# Redesigning an antibody Fv against UPF0235 protein FPZ52_09515

The target is UPF0235 protein FPZ52_09515 from Paracoccaceae: MPLGEGMADPSEIRVRVTPNARQARIVAEADGGFRVYVTVPPEGGKANAAVIQLLSRHLGVPKSRIMLLRGAKSRDKLFGVSD

The starting Fv, with each chain numbered sequentially: VH: EVQLVQSGAEVKKPGASVKVSCKASGYNITRRTLYWVRQAPGQGLEWIGEIDPYEGEPNFNEKFKSRATLTVDTSTSTAYLELSSLRSEDTAVYYCARMAYKAYWGQGTLVTVSS VL: DIQMTQSPSSLSASVGDRVTITCKASQNVANFLAWFQQKPGKAPKGLIYSANILQSGVPSRFSGSGSGTDFTLTISSLQPEDFATYYCQQYLDYPITFGQGTKVEIK

Structure prediction before any mutation:
């Protein structure tokens, strides 16, 4: 179910990442995932850290509760929110 | 359902400290960042800082960094703001809040600092 | 620090009017922009986050738009319960900052 329709907080978050974007941005998608634009390059884990920051801001969830589960070197990533 | 209930009003003298509590109910306090904001009489909103309630790690507005302490007691689902070395300009209503997705605010705590 | 500047500082309007409030950021905040409503003696209430997403339970007459540095809150048909002060807030970068507020009064 998509976020923003009164669902319970998500435990896993699907993300499509665009690195090297002109501005940071996060867009919720109807299927409950996000398109996330980061201004940093993809290498060195910089994109993953920037995505966690934006998810944290958008959801109001502490960064420490967000971890990358899959897609470390892919633009399609899955993040988990720990309990 | 979600509620943030704050401690009652306080009257303090300059140089004292105050500790404001914020009890969370209706959700697991560790799942959402808690923010502290104040509003001086007749003025706008000023961010004091925030805390990661899972790891207990705070981030502060530089203005308050030397005088503010943010903590969370997860066993009682209660967050605390302590502000030391109080001055008259610290007179304000102090709020705890969750922000962004599913925002909620506490009712506010008036702290009055006067001689 | 990212300064948030609202316009106007106050306005007078009648029930049924369309009201537009603007918020300008001194730096790009993307869509990390929220709007809050505050009535005298009460805590702020969240209206909009992510520039254009309504919080649960907020009437559909409220809408937000904009990205980057220029943002707008619109009330399509002002109701008696909408007379309040409105604040924008950026939450992209520390320190988190608010606009100075826009007071909406009965004409």
């Amino acid at each position: 179910m998509p976020l923003g329709e009164g669902m319970a907080d998500p435990s896993e978050i699907r993300v499509r990442v665009t690195p090297n974007a002109r501005q940071a941005r996060i867009v919720a998608e109807a299927d409950g995932g996000f398109r996330v634009y980061v201004t940093v390059p993809p290498e060195g884990g910089k994109a993953n850290a920037a995505v966690i920051q934006l998810l944290s801001r958008h959801l109001g969830v502490p960064k420490s509760r967000i971890m990358l589960l899959r897609g470390a070197k892919s633009r399609d990533k899955l993040f988990g929110v720990s309990d | 359902e979600v509620q943030l209930v704050q401690s009652g009003a306080e009257v303090k003298k300059p140089g004292a400290s105050v500790k404001v509590s914020c009890k969370a109910s209706g959700y697991n306090i560790t799942r959402r960042t808690l923010y502290w904001v104040r509003q001086a009489p007749g003025q706008g909103l000023e961010w004091i800082g925030e805390i990661d309630p899972y790891e207990g790690e705070p981030n502060f507005n530089e203005k308050f960094k030397s005088r503010a302490t943010l903590t969370v007691d997860t066993s009682t689902s209660t967050a605390y703001l302590e502000l030391s070395s109080l001055r008259s300009e610290d007179t304000a209503v102090y709020y705890c809040a969750r922000m962004a997705y599913k925002a909620y605010w506490g009712q506010g705590t008036l702290v009055t600092v006067s001689s | 620090d990212i300064q948030m500047t609202q316009s106007p500082s106050s306005l007078s309007a009648s029930v049924g009017d369309r009201v537009t409030i603007t918020c300008k950021a001194s730096q790009n905040v993307a869509n990390f922009l929220a709007w809050f409503q505050q009535k005298p003696g009460k805590a702020p209430k969240g209206l909009i986050y992510s520039a254009n997403i309504l919080q649960s339970g907020v009437p559909s007459r409220f809408s937000g738009s904009g990205s980057g540095t220029d943002f707008t809150l619109t009330i399509s048909s002002l109701q008696p319960e909408d007379f309040a002060t409105y604040y924008c807030q950026q939450y992209l970068d520390y320190p988190i900052t608010f606009g100075q507020g826009t007071k909406v009064e009965i004409k």

Every structure and binding outcome here is a computed prediction, with no measurement behind it.

## K to R at VH position 102

What happens when one positive side chain replaces another? VH K102, in CDR-H3, hydrogen bonds to the backbone of target M7.

The mutant ranks about level with the starting design, which remains the baseline. Arginine only brushes target L3, G4 and E5, so the M7 bond seems dispensable.

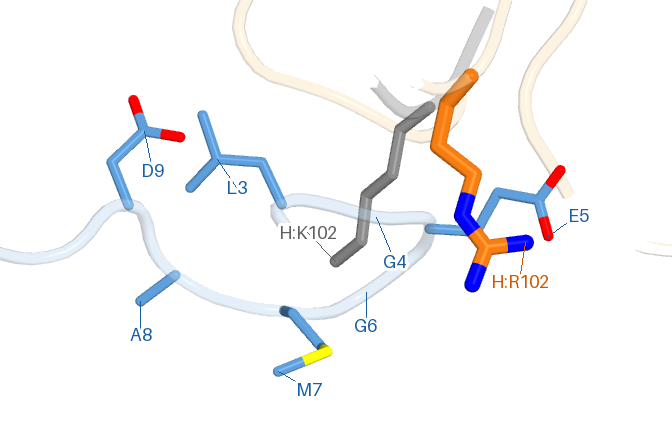
K to R at VH position 102 near target G4, E5 and M7, with the old side chain gray, the new one orange and the target blue. Each close-up shows one of several predicted models, with close polar atoms joined by dashes; some don't hold up in repeat predictions, and the text doesn't count them.

## A to Q at VL position 30

How does a longer, polar residue fare in CDR-L1? VL A30 grazes target Q23, A24 and R25.

It scores far below the baseline, and no reliable complex emerges. Glutamine may need more room than this spot offers.

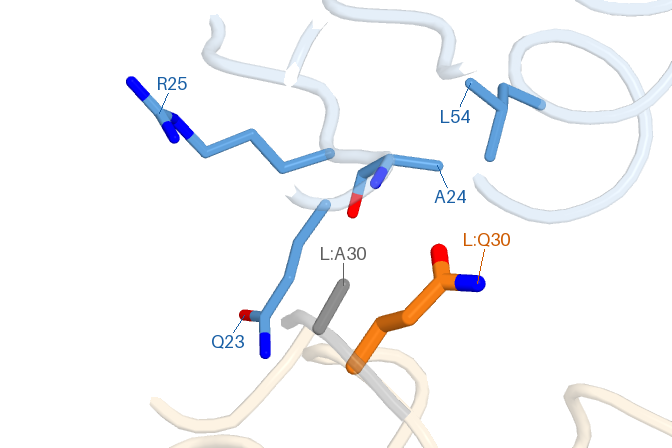
A to Q at VL position 30, with target Q23, A24 and R25.

## L to D at VL position 92

What does an acid do in CDR-L3? VL L92 hydrogen bonds through its backbone to target R57.

By the model, this mutant is far less likely to bind, and its placement is uncertain. Aspartate has the same backbone atoms, so the likelier problem is putting a charge near hydrophobic target L54.

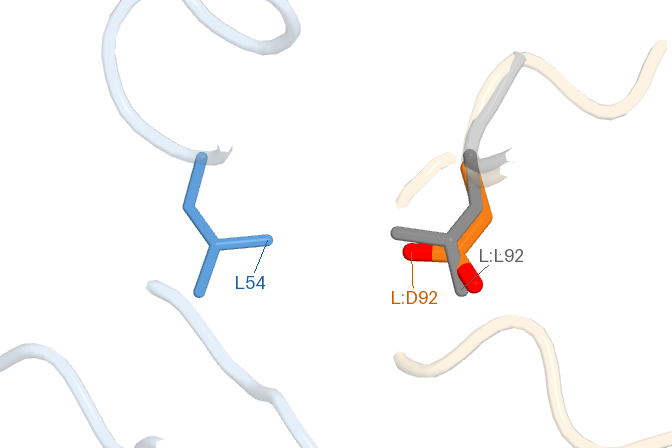
L to D at VL position 92, laid onto the baseline's pose beside target L54.

## A to P at VL position 30

How does a ring compare with VL A30, which lightly touches target Q23, A24 and R25?

The ranking hardly moves, and alanine stays. Proline rests against target A24 and R25, perhaps fitting because it is more compact than glutamine.

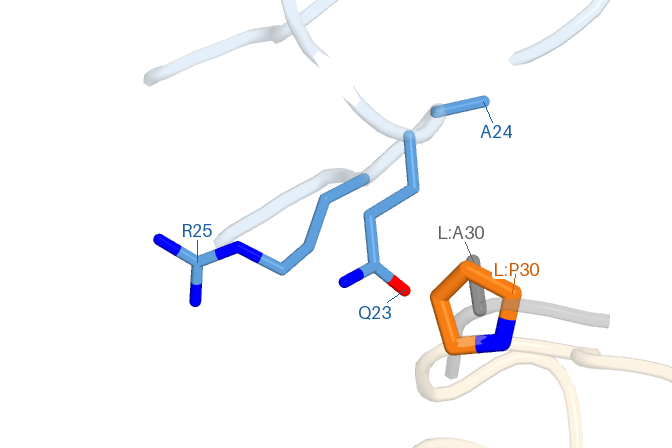
A to P at VL position 30, with target Q23, A24 and R25.

## D to G at VH position 52

What if this CDR-H2 side chain goes? VH D52 lies against target P62 and hydrogen bonds to S64.

The mutant ranks far lower, with no dependable binding geometry. Glycine cannot supply those side-chain contacts, and its flexibility may also loosen the loop.

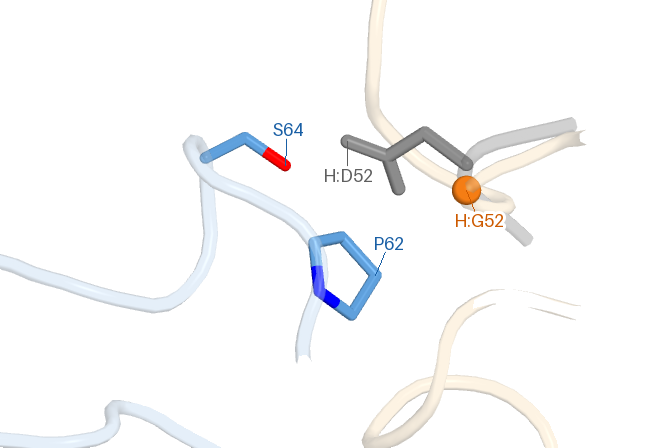
D to G at VH position 52, with target P62 and S64.

## E to D at VH position 50, Y to E at VH position 54, L to E at VL position 92

How do these acidic replacements work together? VH E50 forms a salt bridge with target R57, VH Y54 leans on target R65, and the VL L92 backbone bonds to R57.

The combination scores far below the baseline and cannot be placed with confidence. The acid at VL 92 is a suspect, given the aspartate result, but either VH replacement could contribute.

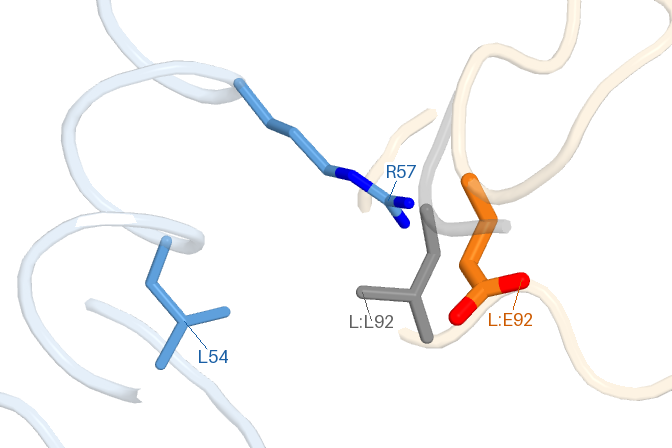
L to E at VL position 92, with target L54 and R57.

## R to Y at VH position 31, E to Q at VH position 55, F to Y at VL position 32

What comes of removing two charges and adding a hydroxyl to a ring? VH R31 pairs with target D83 while sitting near the like charge of R65. VH E55 touches target S64, and VL F32 nestles among target I26, L54, R57 and H58.

This mutant ranks lower, without a trustworthy pose. Losing the salt bridge or burying a hydroxyl could be responsible, but the effects cannot be separated.

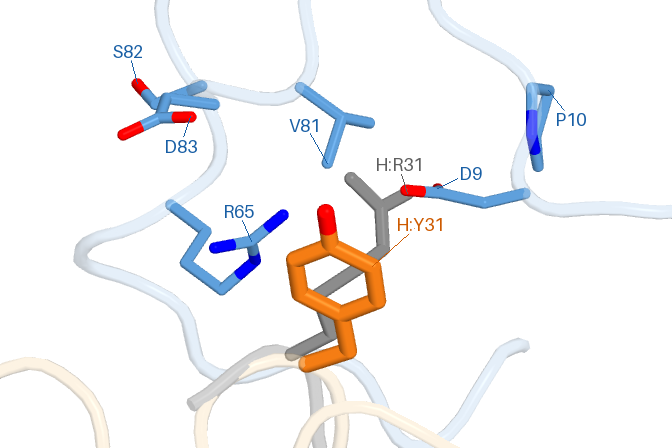
R to Y at VH position 31, with target D9, R65 and D83.

## N to I at VL position 31

How does a hydrophobic residue compare with an amide here? VL N31 hydrogen bonds to the backbone of target I26.

Predicted binding becomes less likely. Isoleucine touches I26, but its side chain cannot hydrogen bond, which probably matters beside a polar backbone. Elsewhere, VH R32 trades its bonds to target L59 and G60 for a salt bridge with D9.

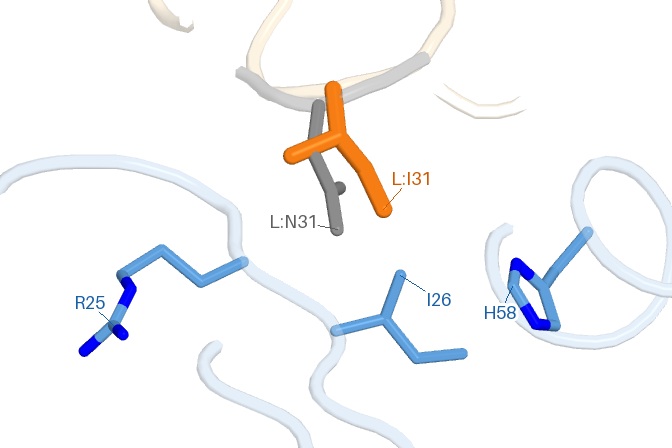
N to I at VL position 31, with target R25, I26 and H58.

## R to N at VH position 32, Y to H at VL position 91, L to I at VL position 92

What follows from changing CDR-H1 and CDR-L3 together? VH R32 hydrogen bonds to the backbone of target L59 and G60. VL Y91 and L92 both bond to target R57 through their backbones, and Y91 also lies against it.

The mutant falls far down the ranking, and its pose is unresolved. Asparagine may be too short, or isoleucine's branching may distort CDR-L3, but no single cause is isolated.

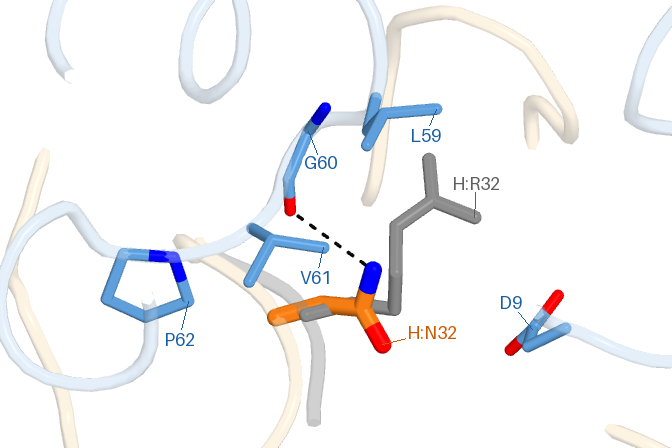
R to N at VH position 32, with target D9, L59 and G60.

## M to T at VH position 99, F to Y at VL position 32, I to W at VL position 96

How does the interface take this mix of sizes? VH M99 skims target G60, VL F32 contacts target I26, L54, R57 and H58, and VL I96 just reaches R57.

The result scores far below the baseline, with no convincing complex. Tryptophan may crowd the interface. Both mutants carrying VL Y32 also rank lower, although neither tests it alone.

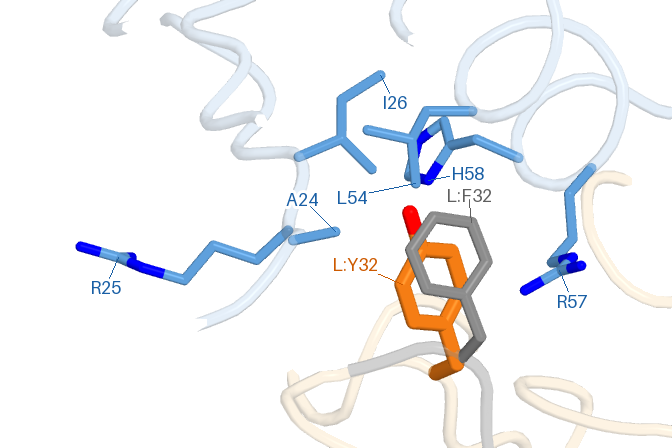
F to Y at VL position 32, with target I26, L54, R57 and H58.

## Y to F at VH position 101

What is this CDR-H3 hydroxyl worth? VH Y101 hydrogen bonds to the backbone of target M7 and rests on L59.

The mutant is about as likely to bind, by the model, and is not kept. Phenylalanine retains L59 and touches target L3, G4 and D9, suggesting that a ring suffices.

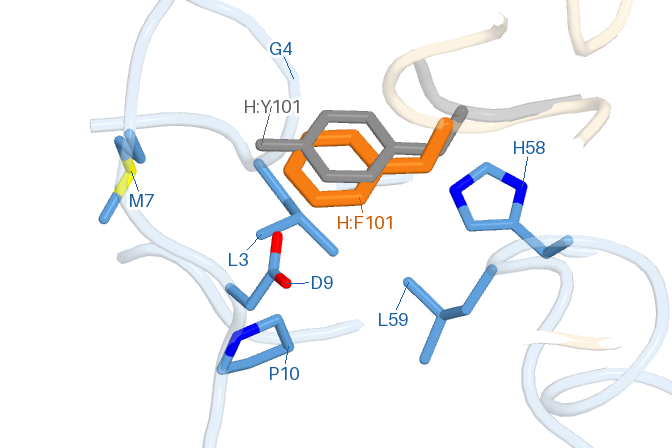
Y to F at VH position 101, with target M7, D9 and L59.

## R to K at VH position 31

How does lysine compare in CDR-H1? VH R31 forms a salt bridge with target D83, close to positively charged R65.

The two score about the same, so arginine stays. Lysine preserves the D83 bridge, which probably explains the tie.

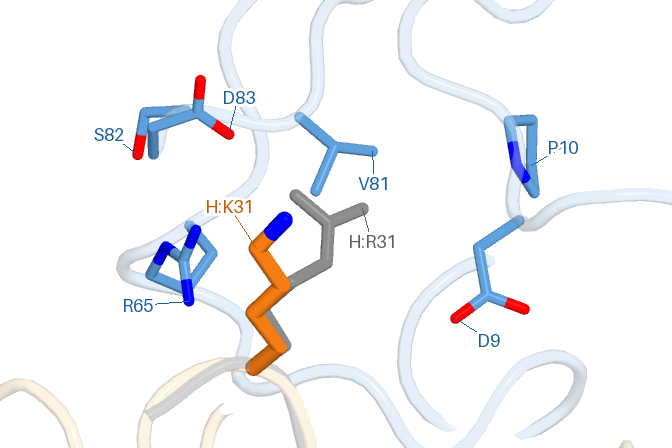
R to K at VH position 31, with target R65 and D83.

## Y to N at VL position 91

What happens when a small amide replaces this ring? VL Y91 lies against target R57 and bonds to it through its own backbone.

The mutant scores above the baseline and takes its place. Asparagine hydrogen bonds to the R57 backbone, and VL S50 gains a bond to target H58, although VL L92 loses its R57 bond. A smaller polar residue may fit this stretch of helix more closely.

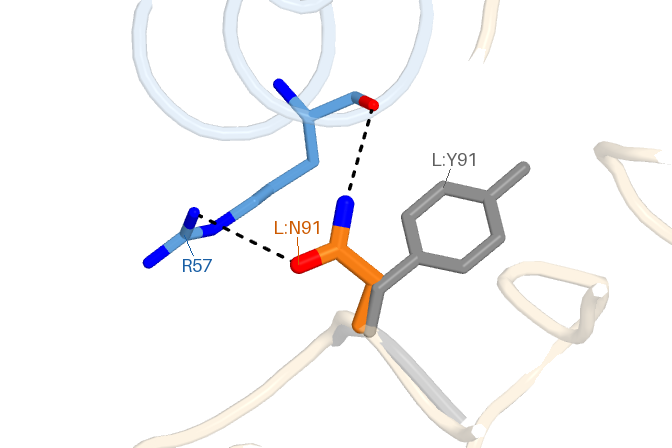
Y to N at VL position 91, with target R57.

## R to Y at VH position 32, K to R at VH position 102, I to F at VL position 96

What do two new rings and a swap of bases do? In the current baseline, VH R32 bonds to the backbone of target L59 and G60, VH K102 forms a salt bridge with target E5, and VL I96 grazes target R57.

The mutant ranks higher, and all three replacements join the baseline. VH Y32 hydrogen bonds to target D9 and presses against V61, VL F96 sits on R57, and VH R102 makes only glancing contact. VL L92 regains its R57 bond, while VH E50 loses its salt bridge. The rings are plausible contributors, since R102 alone changed little earlier, but neither is tested separately.

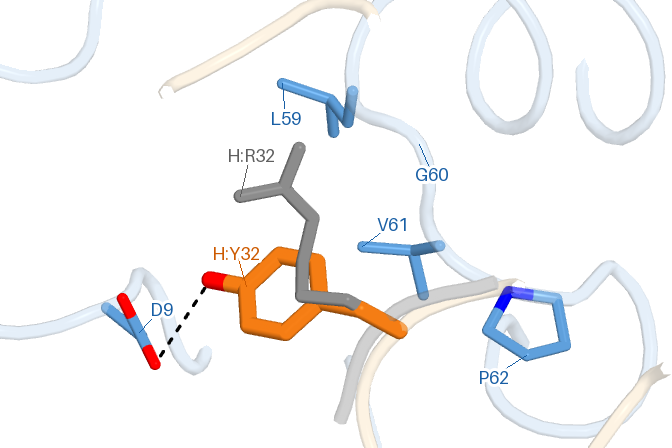
R to Y at VH position 32, with target D9, G60 and V61.

## Y to D at VL position 49

How does an acid fare at this framework position? VL Y49 rests against target H58.

The mutant is far less likely to bind, by the model, and is set aside. Aspartate scarcely reaches H58, so the histidine probably benefits from a broad aromatic neighbor.

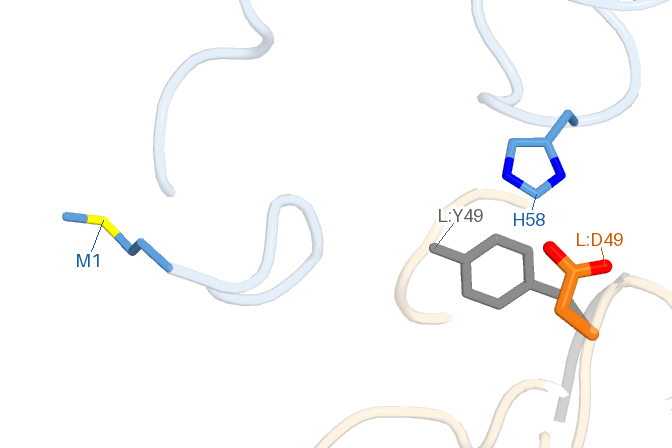
Y to D at VL position 49, with target M1 and H58.

## A to G at VL position 30

What does removing a methyl group do? VL A30 now only brushes target A24.

This mutant scores far above the baseline and replaces it. Glycine makes faint contact with target Q23 and A24, while VH A100 gains contact with target H58 and VH R31 with R65. Glycine's own contacts do not explain the gain. Its backbone freedom may let CDR-L1 settle in a way that alanine and proline do not.

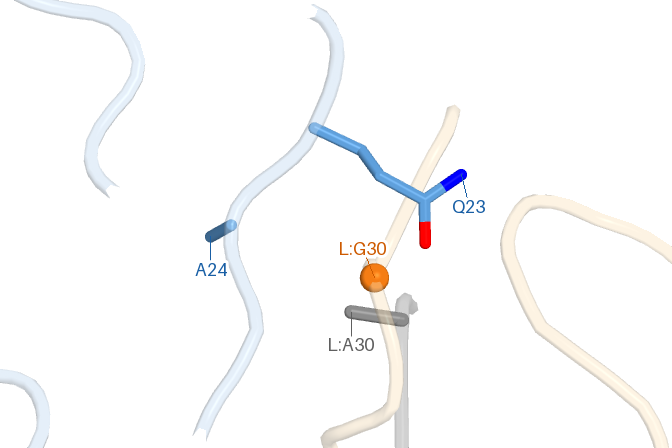
A to G at VL position 30, with target Q23 and A24.

## What this target wants from a binder

The best design ranks far above the start and has a confidently predicted interface. It carries VH Y32 and R102, with VL G30, N91 and F96: VH: EVQLVQSGAEVKKPGASVKVSCKASGYNITRYTLYWVRQAPGQGLEWIGEIDPYEGEPNFNEKFKSRATLTVDTSTSTAYLELSSLRSEDTAVYYCARMAYRAYWGQGTLVTVSS VL: DIQMTQSPSSLSASVGDRVTITCKASQNVGNFLAWFQQKPGKAPKGLIYSANILQSGVPSRFSGSGSGTDFTLTISSLQPEDFATYYCQQNLDYPFTFGQGTKVEIK

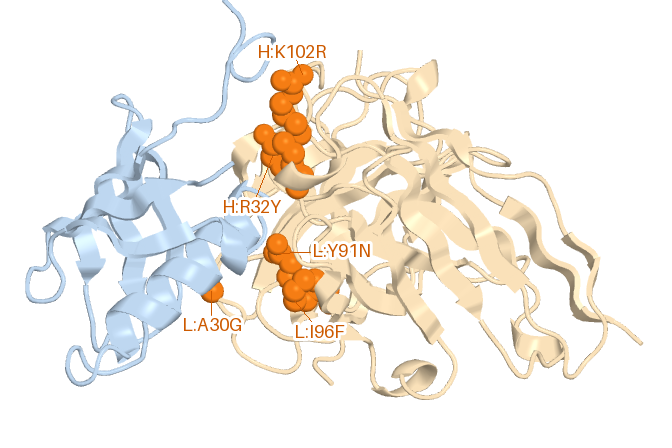
The final complex, with the target pale blue, the binder pale orange and side chains that differ from the start as orange spheres.

The predictions favor a binder that surrounds target R57 and H58. VL N91 and the L92 backbone hydrogen bond to R57, with VL F32 and F96 alongside. H58 is best served by aromatic VL Y49, supported by VL S50 and VH A100. Along target A24 to I26, the preference is for glycine at VL 30 and a hydrogen-bonding asparagine at VL 31.

On the VH side, the models favor keeping D52 against target P62 and S64. Either arginine or lysine at VH 31 can pair with target D83, and either tyrosine or phenylalanine at VH 101 can cover target L59. VH Y32 suits target D9 and V61, though its evidence, like that for VL F96, comes from a combined mutant.

The replacements to avoid, by these predictions, are glutamine at VL 30, isoleucine at VL 31, aspartate at VL 49 or 92, and glycine at VH 52. Glutamate at VL 92 and tyrosine at VL 32 remain suspect.